Editing a nanobody against ribosomal protein bS16

The target is small ribosomal subunit protein bS16 from Planctomycetota: MVKLRFQRHGRTHRPFYRLVAVDARFKRNGKYLERLGWFNPTPGPGEQDVELNGERIKYWLGVGAQPSDTVRDLLAKHDLLTPKLAKAREMDRKMANVRREKKEAAAAAAAAAAPASDDE

The starting nanobody, numbered sequentially along its chain: QVQLQESGGGSVQAGGSLKLSCAASGRLSSLLPMGWFRQAPGQDREFVATIFWDGIPYYADSVKGRFTISRDNAKNTGYLQMNSLKPEDTAVYYCAAGLFDWGGGSGDDLYWGQGTQVTVSS

Predicted complex (target, then binder):
Amino acid sequence: MVKLRFQRHGRTHRPFYRLVAVDARFKRNGKYLERLGWFNPTPGPGEQDVELNGERIKYWLGVGAQPSDTVRDLLAKHDLLTPKLAKAREMDRKMANVRREKKEAAAAAAAAAAPASDDE
Amino acid sequence: QVQLQESGGGSVQAGGSLKLSCAASGRLSSLLPMGWFRQAPGQDREFVATIFWDGIPYYADSVKGRFTISRDNAKNTGYLQMNSLKPEDTAVYYCAAGLFDWGGGSGDDLYWGQGTQVTVSS
């Protein structure tokens, strides 16, 4: 399974990201299949903050590569998602607060349902 | 080196409002998410809210409907409007920027502020 994800480079104060296609079995910052672009979260004045290889990104998405959440957001900004992925992203964003509410409610319910410590 | 600085903290009675600001000392890409976290004495730091490049926010359940996160990319500044404050909202509030997931969990935390104290008395 191929994923599209950011690979962190640089230092704590000067981060730089490469957008890469990777086999899901590889370590997060290990070997990658293809370099697809870069993202600089702290560009200097007048400097470009992102560069994307749209043709190669569309190829990998077309063969079923799965972008991470942050990559999906970046690709949506640049209109590079497939229609299926764009629809899935919008649904996932709408449900994100619902999933958090369910997770928090389940944790609260589990805590409330736990017997007094004398049972454990 | 970009640094984040919070302001707008203080003391308020329950039911009151405060607006926190988070100014970056240098340029941040508008594509970089911003967020707020808080830490009460003796507790772990907890997620409060995040906002993404398209203005879509995510909130902890405990603050939904009371807090509003926003950002001004031209000013490299984020905001947290806190209404209907409760004593349990008392904490040091931290601004952060990074590649957060949509719920503020796993992700790459790049920059943190020093924190601003919010105290809500009953």
């Amino acid at each position: 399974m191929v994923k599209l994800r950011f690979q962190r480079h640089g230092r704590t104060h000067r981060p730089f990201y490469r957008l890469v296609a990777v086999d899901a079995r590889f370590k997060r910052n290990g070997k990658y299949l293809e370099r697809l672009g870069w993202f600089n979260p702290t560009p200097g004045p007048g400097e470009q903050d992102v560069e994307l290889n749209g043709e190669r990104i569309k190829y990998w998405l077309g063969v079923g590569a799965q972008p991470s959440d942050t990559v999906r957001d970046l690709l949506a900004k640049h209109d590079l998602l497939t229609p299926k992925l764009a629809k899935a992203r919008e649904m996932d964003r709408k449900m994100a607060n619902v999933r958090r509410e369910k997770k928090e409610a389940a944790a609260a319910a589990a805590a409330a349902a736990a017997p007094a410590s004398d049972d454990e | 080196q970009v640094q984040l600085q919070e302001s707008g903290g203080g003391s308020v009675q329950a039911g009151g409002s405060l607006k926190l600001s988070c100014a970056a000392s240098g340029r941040l890409s508008s594509l970089l998410p911003m967020g707020w976290f808080r830490q009460a004495p003796g507790q772990d730091r907890e997620f409060v809210a995040t906002i993404f490049w398209d203005g879509i926010p995510y909130y902890a359940d405990s603050v939904k409907g009371r807090f509003t996160i926003s950002r001004d990319n031209a000013k490299n500044t984020g905001y947290l409007q806190m209404n209907s404050l409760k004593p349990e909202d008392t904490a040091v509030y931290y601004c952060a920027a990074g590649l957060f997931d949509w719920g503020g969990g796993s992700g790459d935390d790049l920059y943190w502020g020093q924190g601003t104290q919010v105290t809500v008395s009953s």

All structures and binding outcomes here are predictions, with no measurements behind them.

Q: What does L99V in the binder's CDR3 do?

A: Predicted affinity decreases. Leu99 rests against the target's Phe6, Tyr17 and Thr70, whereas the valine variant cannot be placed reliably. Valine is shorter and branches next to the backbone, so it may fit this largely aromatic patch poorly. The starting design remains the running best.

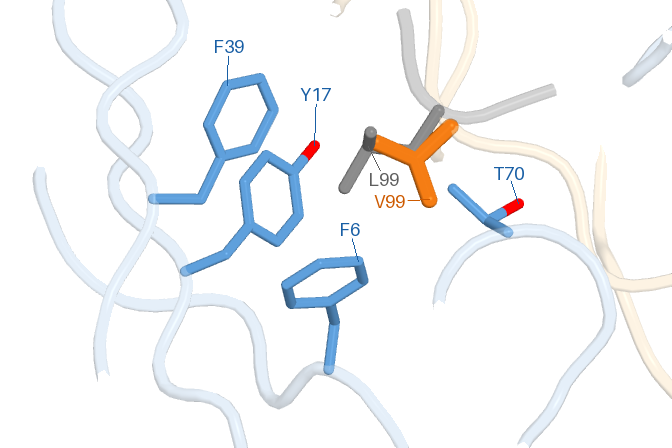
L99V beside the target's Phe6, Tyr17, Phe39 and Thr70, with the old side chain gray, the new one orange and target residues blue. Throughout, dashed lines are the polar contacts of just the one model drawn; the discussion ignores those that don't recur across predictions.

Q: How does D54F in CDR2 fare?

A: It is predicted to diminish binding. Asp54 forms salt bridges with Arg89 and Arg93 on a target helix. Phenylalanine has no charge to offer these arginines, which probably explains why the variant finds no convincing pose. Asp54 stays.

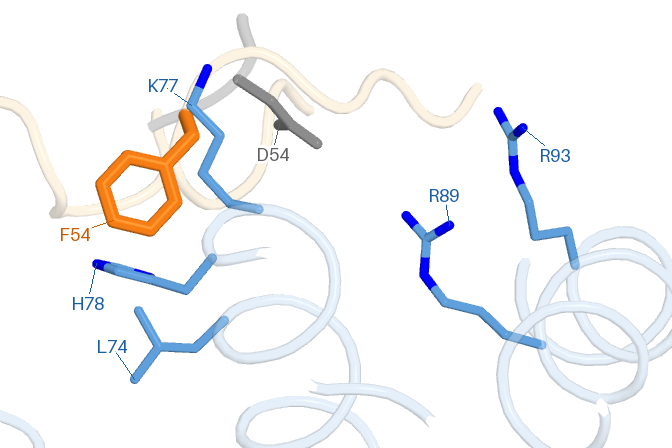
D54F with the target's Lys77, Arg89 and Arg93.

Q: What happens with W102D in CDR3?

A: The variant is predicted to bind more weakly. Trp102 lies against the target's Asp69, Asp73, Arg89, Asp92, Arg93 and Ala96, and hydrogen-bonds to Asp73. With aspartate, the binding mode becomes uncertain. Losing the broad ring and bringing negative charge close to the target's aspartates could both be costly, so the edit is dropped.

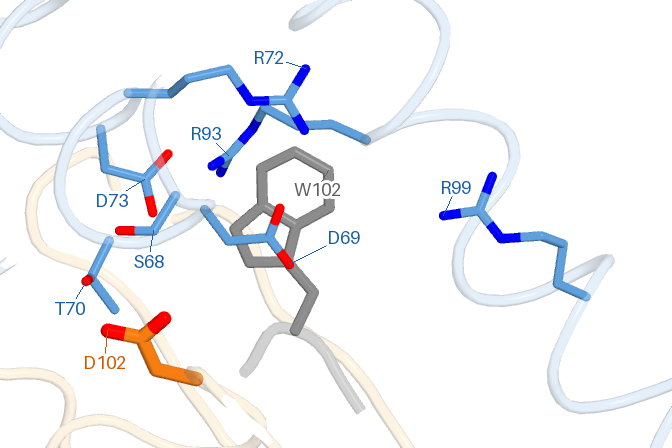
W102D laid onto the earlier pose, near the target's Asp69, Asp73 and Arg93.

Q: What about Y59I in CDR2?

A: Predicted affinity is about the same. Tyr59 uses its backbone to hydrogen-bond with the target's Asn97 and Arg100, while Ile59 makes no consistent contact. The pose shifts: the binder's Leu99 gains the target's Phe39, Tyr58 and Trp102 leave Arg93, and Trp102 also leaves Asp92. The rearrangement seems to break even, and the running best is unchanged.

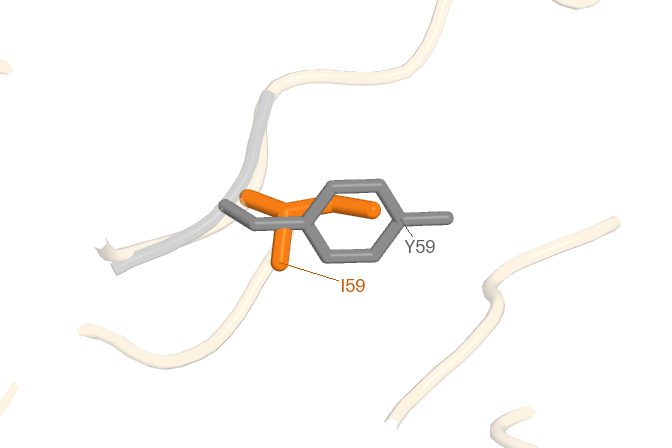
Y59I with the old binder laid onto the new pose and no target residue close enough to draw.

Q: How does S29N in CDR1 affect binding?

A: Predicted binding is weaker. Ser29 nestles against the target's Phe39, Pro41 and Asp49, with a backbone-to-backbone hydrogen bond to Pro41 and another hydrogen bond to Asp49. Asparagine is also polar, but may be too large for this spot, and its variant has no dependable pose. Serine is kept.

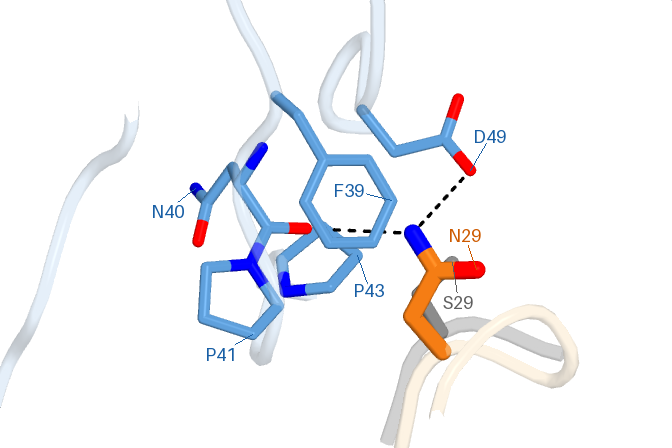
S29N among the target's Phe39, Pro41 and Asp49.

Q: What follows from W53Y in CDR2?

A: Predicted affinity decreases. Trp53 covers Asp73, Ala76 and Lys77 along a target helix and hydrogen-bonds to the backbone of Asp73. The tyrosine variant does not settle clearly on the target, perhaps because its smaller ring cannot reproduce both the coverage and the bond geometry. Trp53 remains.

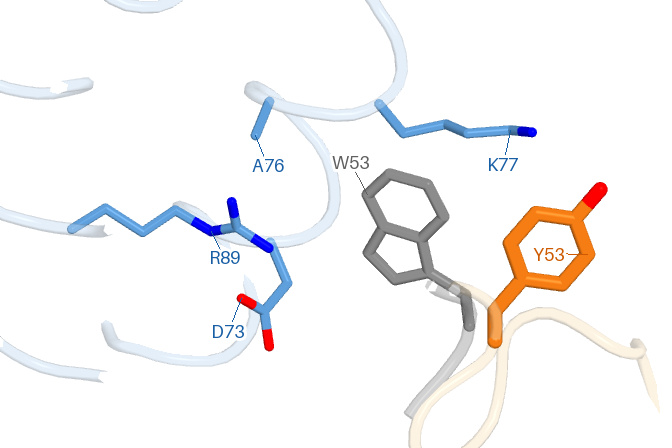
W53Y laid onto the earlier pose, beside the target's Asp73, Ala76 and Lys77.

Q: How does Y58W in CDR2 compare?

A: It leaves predicted binding essentially unchanged. Tyr58 touches the target's Arg93 and Ala96; tryptophan keeps only Ala96, and the binder's Trp102 loses contact with Asp69. The position appears to tolerate a larger ring without profiting from it, so the edit is not adopted.

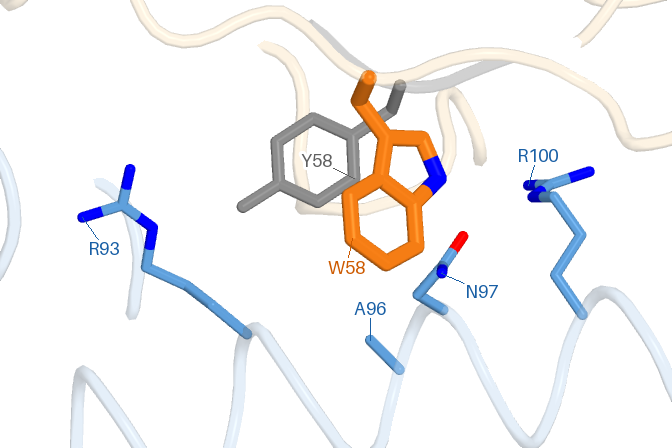
Y58W with the target's Arg93, Ala96, Asn97 and Arg100.

Q: What does F52D in CDR2 do?

A: This variant is predicted to bind more weakly. Phe52 only grazes the target's Asp73 and Arg93, so lost contacts hardly explain why the aspartate variant lacks a reliable pose. The ring may support the binder's own loops, or the new charge may be unwelcome near Asp73. Phe52 stays.

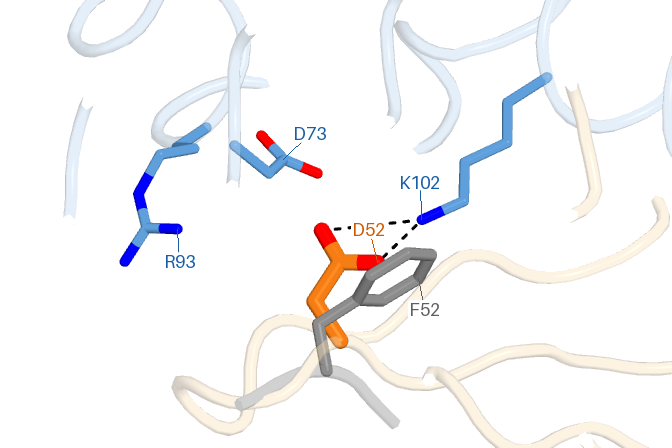
F52D with the target's Asp73, Arg93 and Lys102.

Q: How does L99I in CDR3 turn out?

A: Predicted binding is weaker. Isoleucine matches leucine in size and hydrophobicity, yet the packing against the target's Phe6, Tyr17 and Thr70 gives way to an uncertain pose. Together with valine, this suggests that shape matters here, as both branch next to the backbone. The edit is set aside.

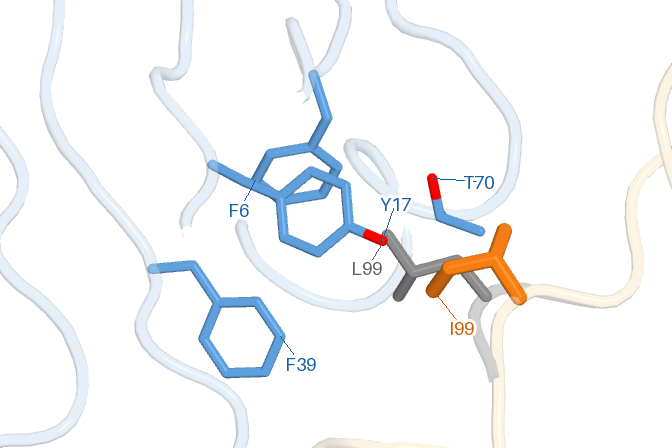
L99I laid onto the earlier pose, near the target's Phe6, Tyr17, Phe39 and Thr70.

Q: And L99W at the same position?

A: It is predicted to diminish binding. Tryptophan could in principle stack with the target's Phe6 and Tyr17, but no trustworthy complex emerges. Its rigid double ring may need more room than leucine occupies, and it is not kept.

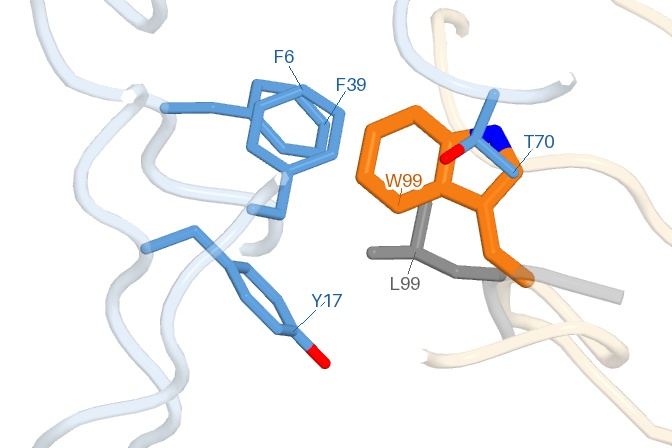
L99W laid onto the earlier pose, with the target's Phe6, Tyr17, Phe39 and Thr70.

Q: What does L99Y give?

A: Predicted affinity decreases, and the variant's placement is unresolved. With smaller, equal-sized and larger replacements all falling short, the patch around the target's Phe6, Tyr17 and Thr70 seems to favor leucine's particular shape. The starting design is still the running best.

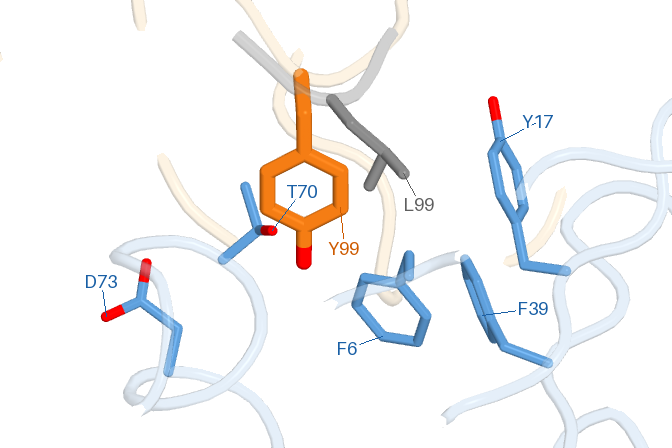
L99Y laid onto the earlier pose, near the target's Phe6, Tyr17, Thr70 and Asp73.

Q: What is the effect of W102Y in CDR3?

A: Predicted affinity increases. Tyrosine keeps tryptophan's packing on the target's Asp69 and Asp73 and its hydrogen bond to Asp73. It gives up the contacts from Arg89 to Ala96, but adds a hydrogen bond to Arg72 and, through its backbone, one to Asp69. Elsewhere, the binder's Tyr59 now leans on Arg100, Tyr58 leaves Arg93, and Lys64 approaches the like-charged Arg99.

Unlike aspartate, tyrosine offers an uncharged ring with a hydroxyl that can donate and accept hydrogen bonds, which plausibly suits this surface of mixed charges. This variant becomes the running best.

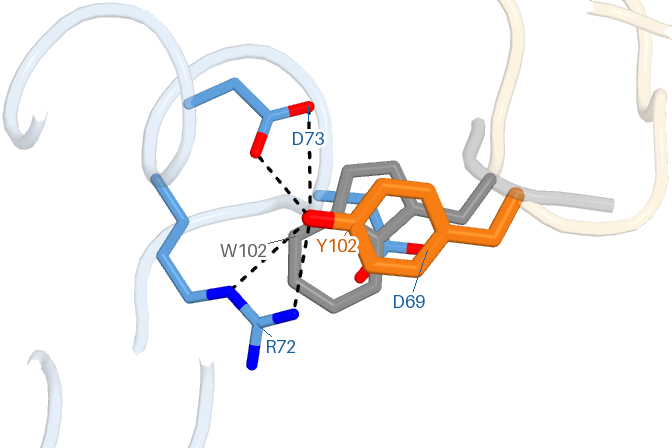
W102Y with the old binder laid onto the new pose, beside the target's Asp69, Arg72 and Asp73.

Q: How does P57V in CDR2 fare on this background?

A: Predicted binding is weaker. Pro57 only brushes the target's Asn97 and Arg100, so its contacts say little about why the valine variant has no clear pose. Proline restricts the backbone and may hold CDR2 in a useful shape. It is retained.

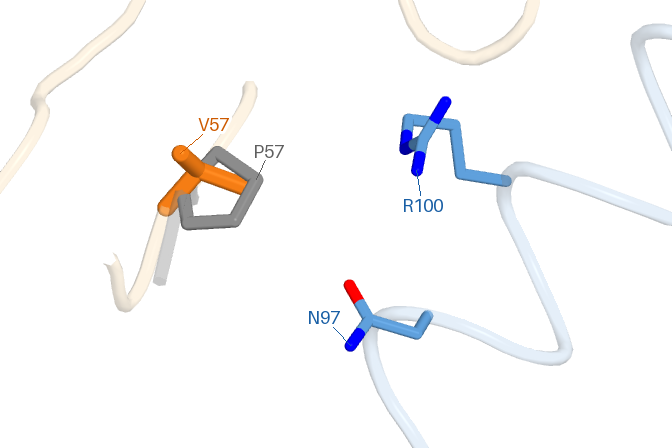
P57V laid onto the earlier pose, near the target's Asn97 and Arg100.

Q: What happens with L31I in CDR1?

A: Predicted affinity decreases sharply. Leu31 sits against the target's Phe39, Val50, Leu74 and Lys77, a mostly hydrophobic pocket, and the isoleucine variant cannot be positioned with confidence. Branching next to the backbone may distort the loop or keep the side chain from reaching in. The edit is discarded.

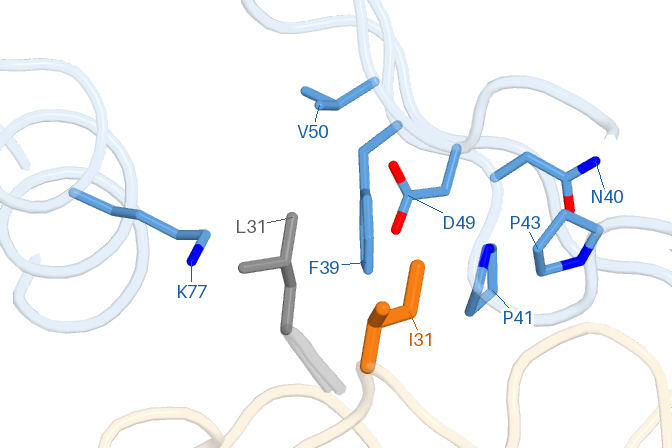
L31I laid onto the earlier pose, with the target's Phe39, Val50 and Lys77.

Q: What does I56Y in CDR2 do?

A: It is predicted to boost binding. Both isoleucine and tyrosine lie against the target's Arg93, but an aromatic face can interact favorably with arginine's flat, charged end, which may account for the gain. The binder's Tyr58 also returns to Arg93 and hydrogen-bonds to it, and Trp53 gains a hydrogen bond to Asp73 as Tyr102 loses its own. Tyr59 stops packing on Arg100, and Lys64 moves away from the target's Arg99. The running best now carries W102Y and I56Y.

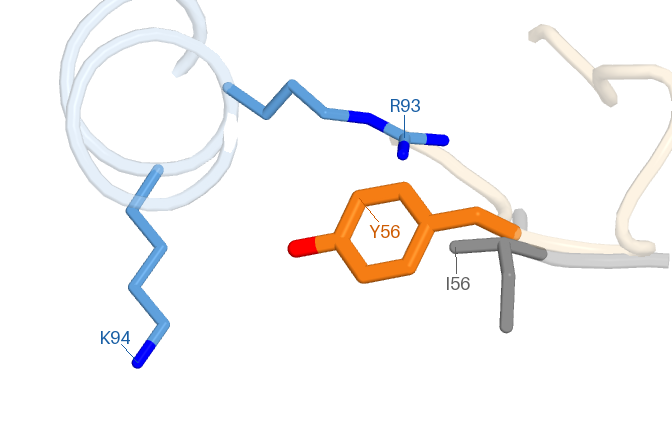
I56Y with the old binder laid onto the new pose, beside the target's Arg93 and Lys94.

Q: How does Y59Q in CDR2 affect this design?

A: The variant is predicted to bind far more weakly, and its pose is in doubt. Tyr59 here makes a backbone hydrogen bond to the target's Asn97, which glutamine could also make, so the contact does not explain the drop. Since isoleucine was tolerated, albeit in the starting design, the position may need some hydrophobic bulk. Tyr59 stays.

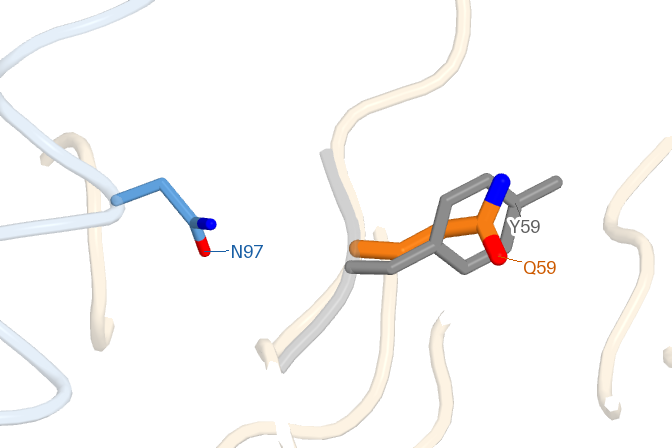
Y59Q laid onto the earlier pose, near the target's Asn97.

Q: What comes of L31F in CDR1?

A: Predicted binding is much stronger. Phenylalanine keeps leucine's contacts with the target's Phe39, Leu74 and Lys77, and exchanges Val50 for Asp73. Like leucine and unlike isoleucine, it is unbranched next to the backbone, and its ring probably fills the pocket more fully. The binder's Trp53 gains packing on Ala76, and Tyr102 regains its hydrogen bond to Asp73 as Trp53 loses one. The Tyr58 hydrogen bond to Arg93 and the Leu99 contact with Phe6 also go. The edit is carried forward.

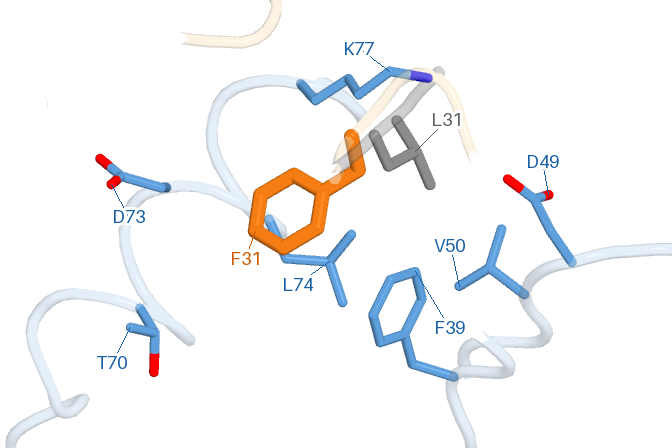
L31F among the target's Phe39, Val50, Asp73, Leu74 and Lys77.

The best design overall combines L31F, I56Y and W102Y, has a confidently modelled interface, and is predicted to bind far more tightly than the start: QVQLQESGGGSVQAGGSLKLSCAASGRLSSFLPMGWFRQAPGQDREFVATIFWDGYPYYADSVKGRFTISRDNAKNTGYLQMNSLKPEDTAVYYCAAGLFDYGGGSGDDLYWGQGTQVTVSS

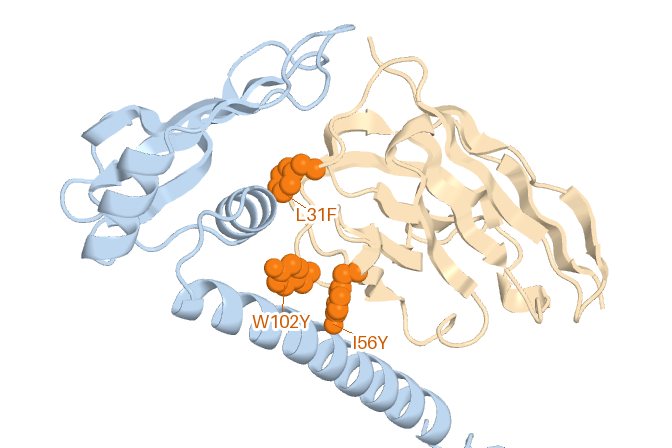
The final complex, with the target pale blue, the binder pale orange and the side chains that differ from the start as orange spheres.

For this target, the predictions favor aromatic side chains against its helices and the adjoining pocket. On the binder, that means phenylalanine at 31 against the target's Phe39 and Leu74, tryptophan at 53 over Ala76 and Lys77, tyrosine at 56 on Arg93, and tyrosine at 102 bonding to Asp73. They also favor small, polar Ser29 by the target's Pro41 and Asp49, negative Asp54 facing Arg89 and Arg93, and Leu99 against Tyr17. The binder's Asp108 adds a modelled salt bridge to Arg8, though no edit tests it.

The predictions argue against branching next to the backbone at binder positions 31 and 99, rings at 54 and 99, aspartate at 52 and 102, and glutamine at 59. They also discourage treating lightly contacting residues such as Phe52 and Pro57 as free to change.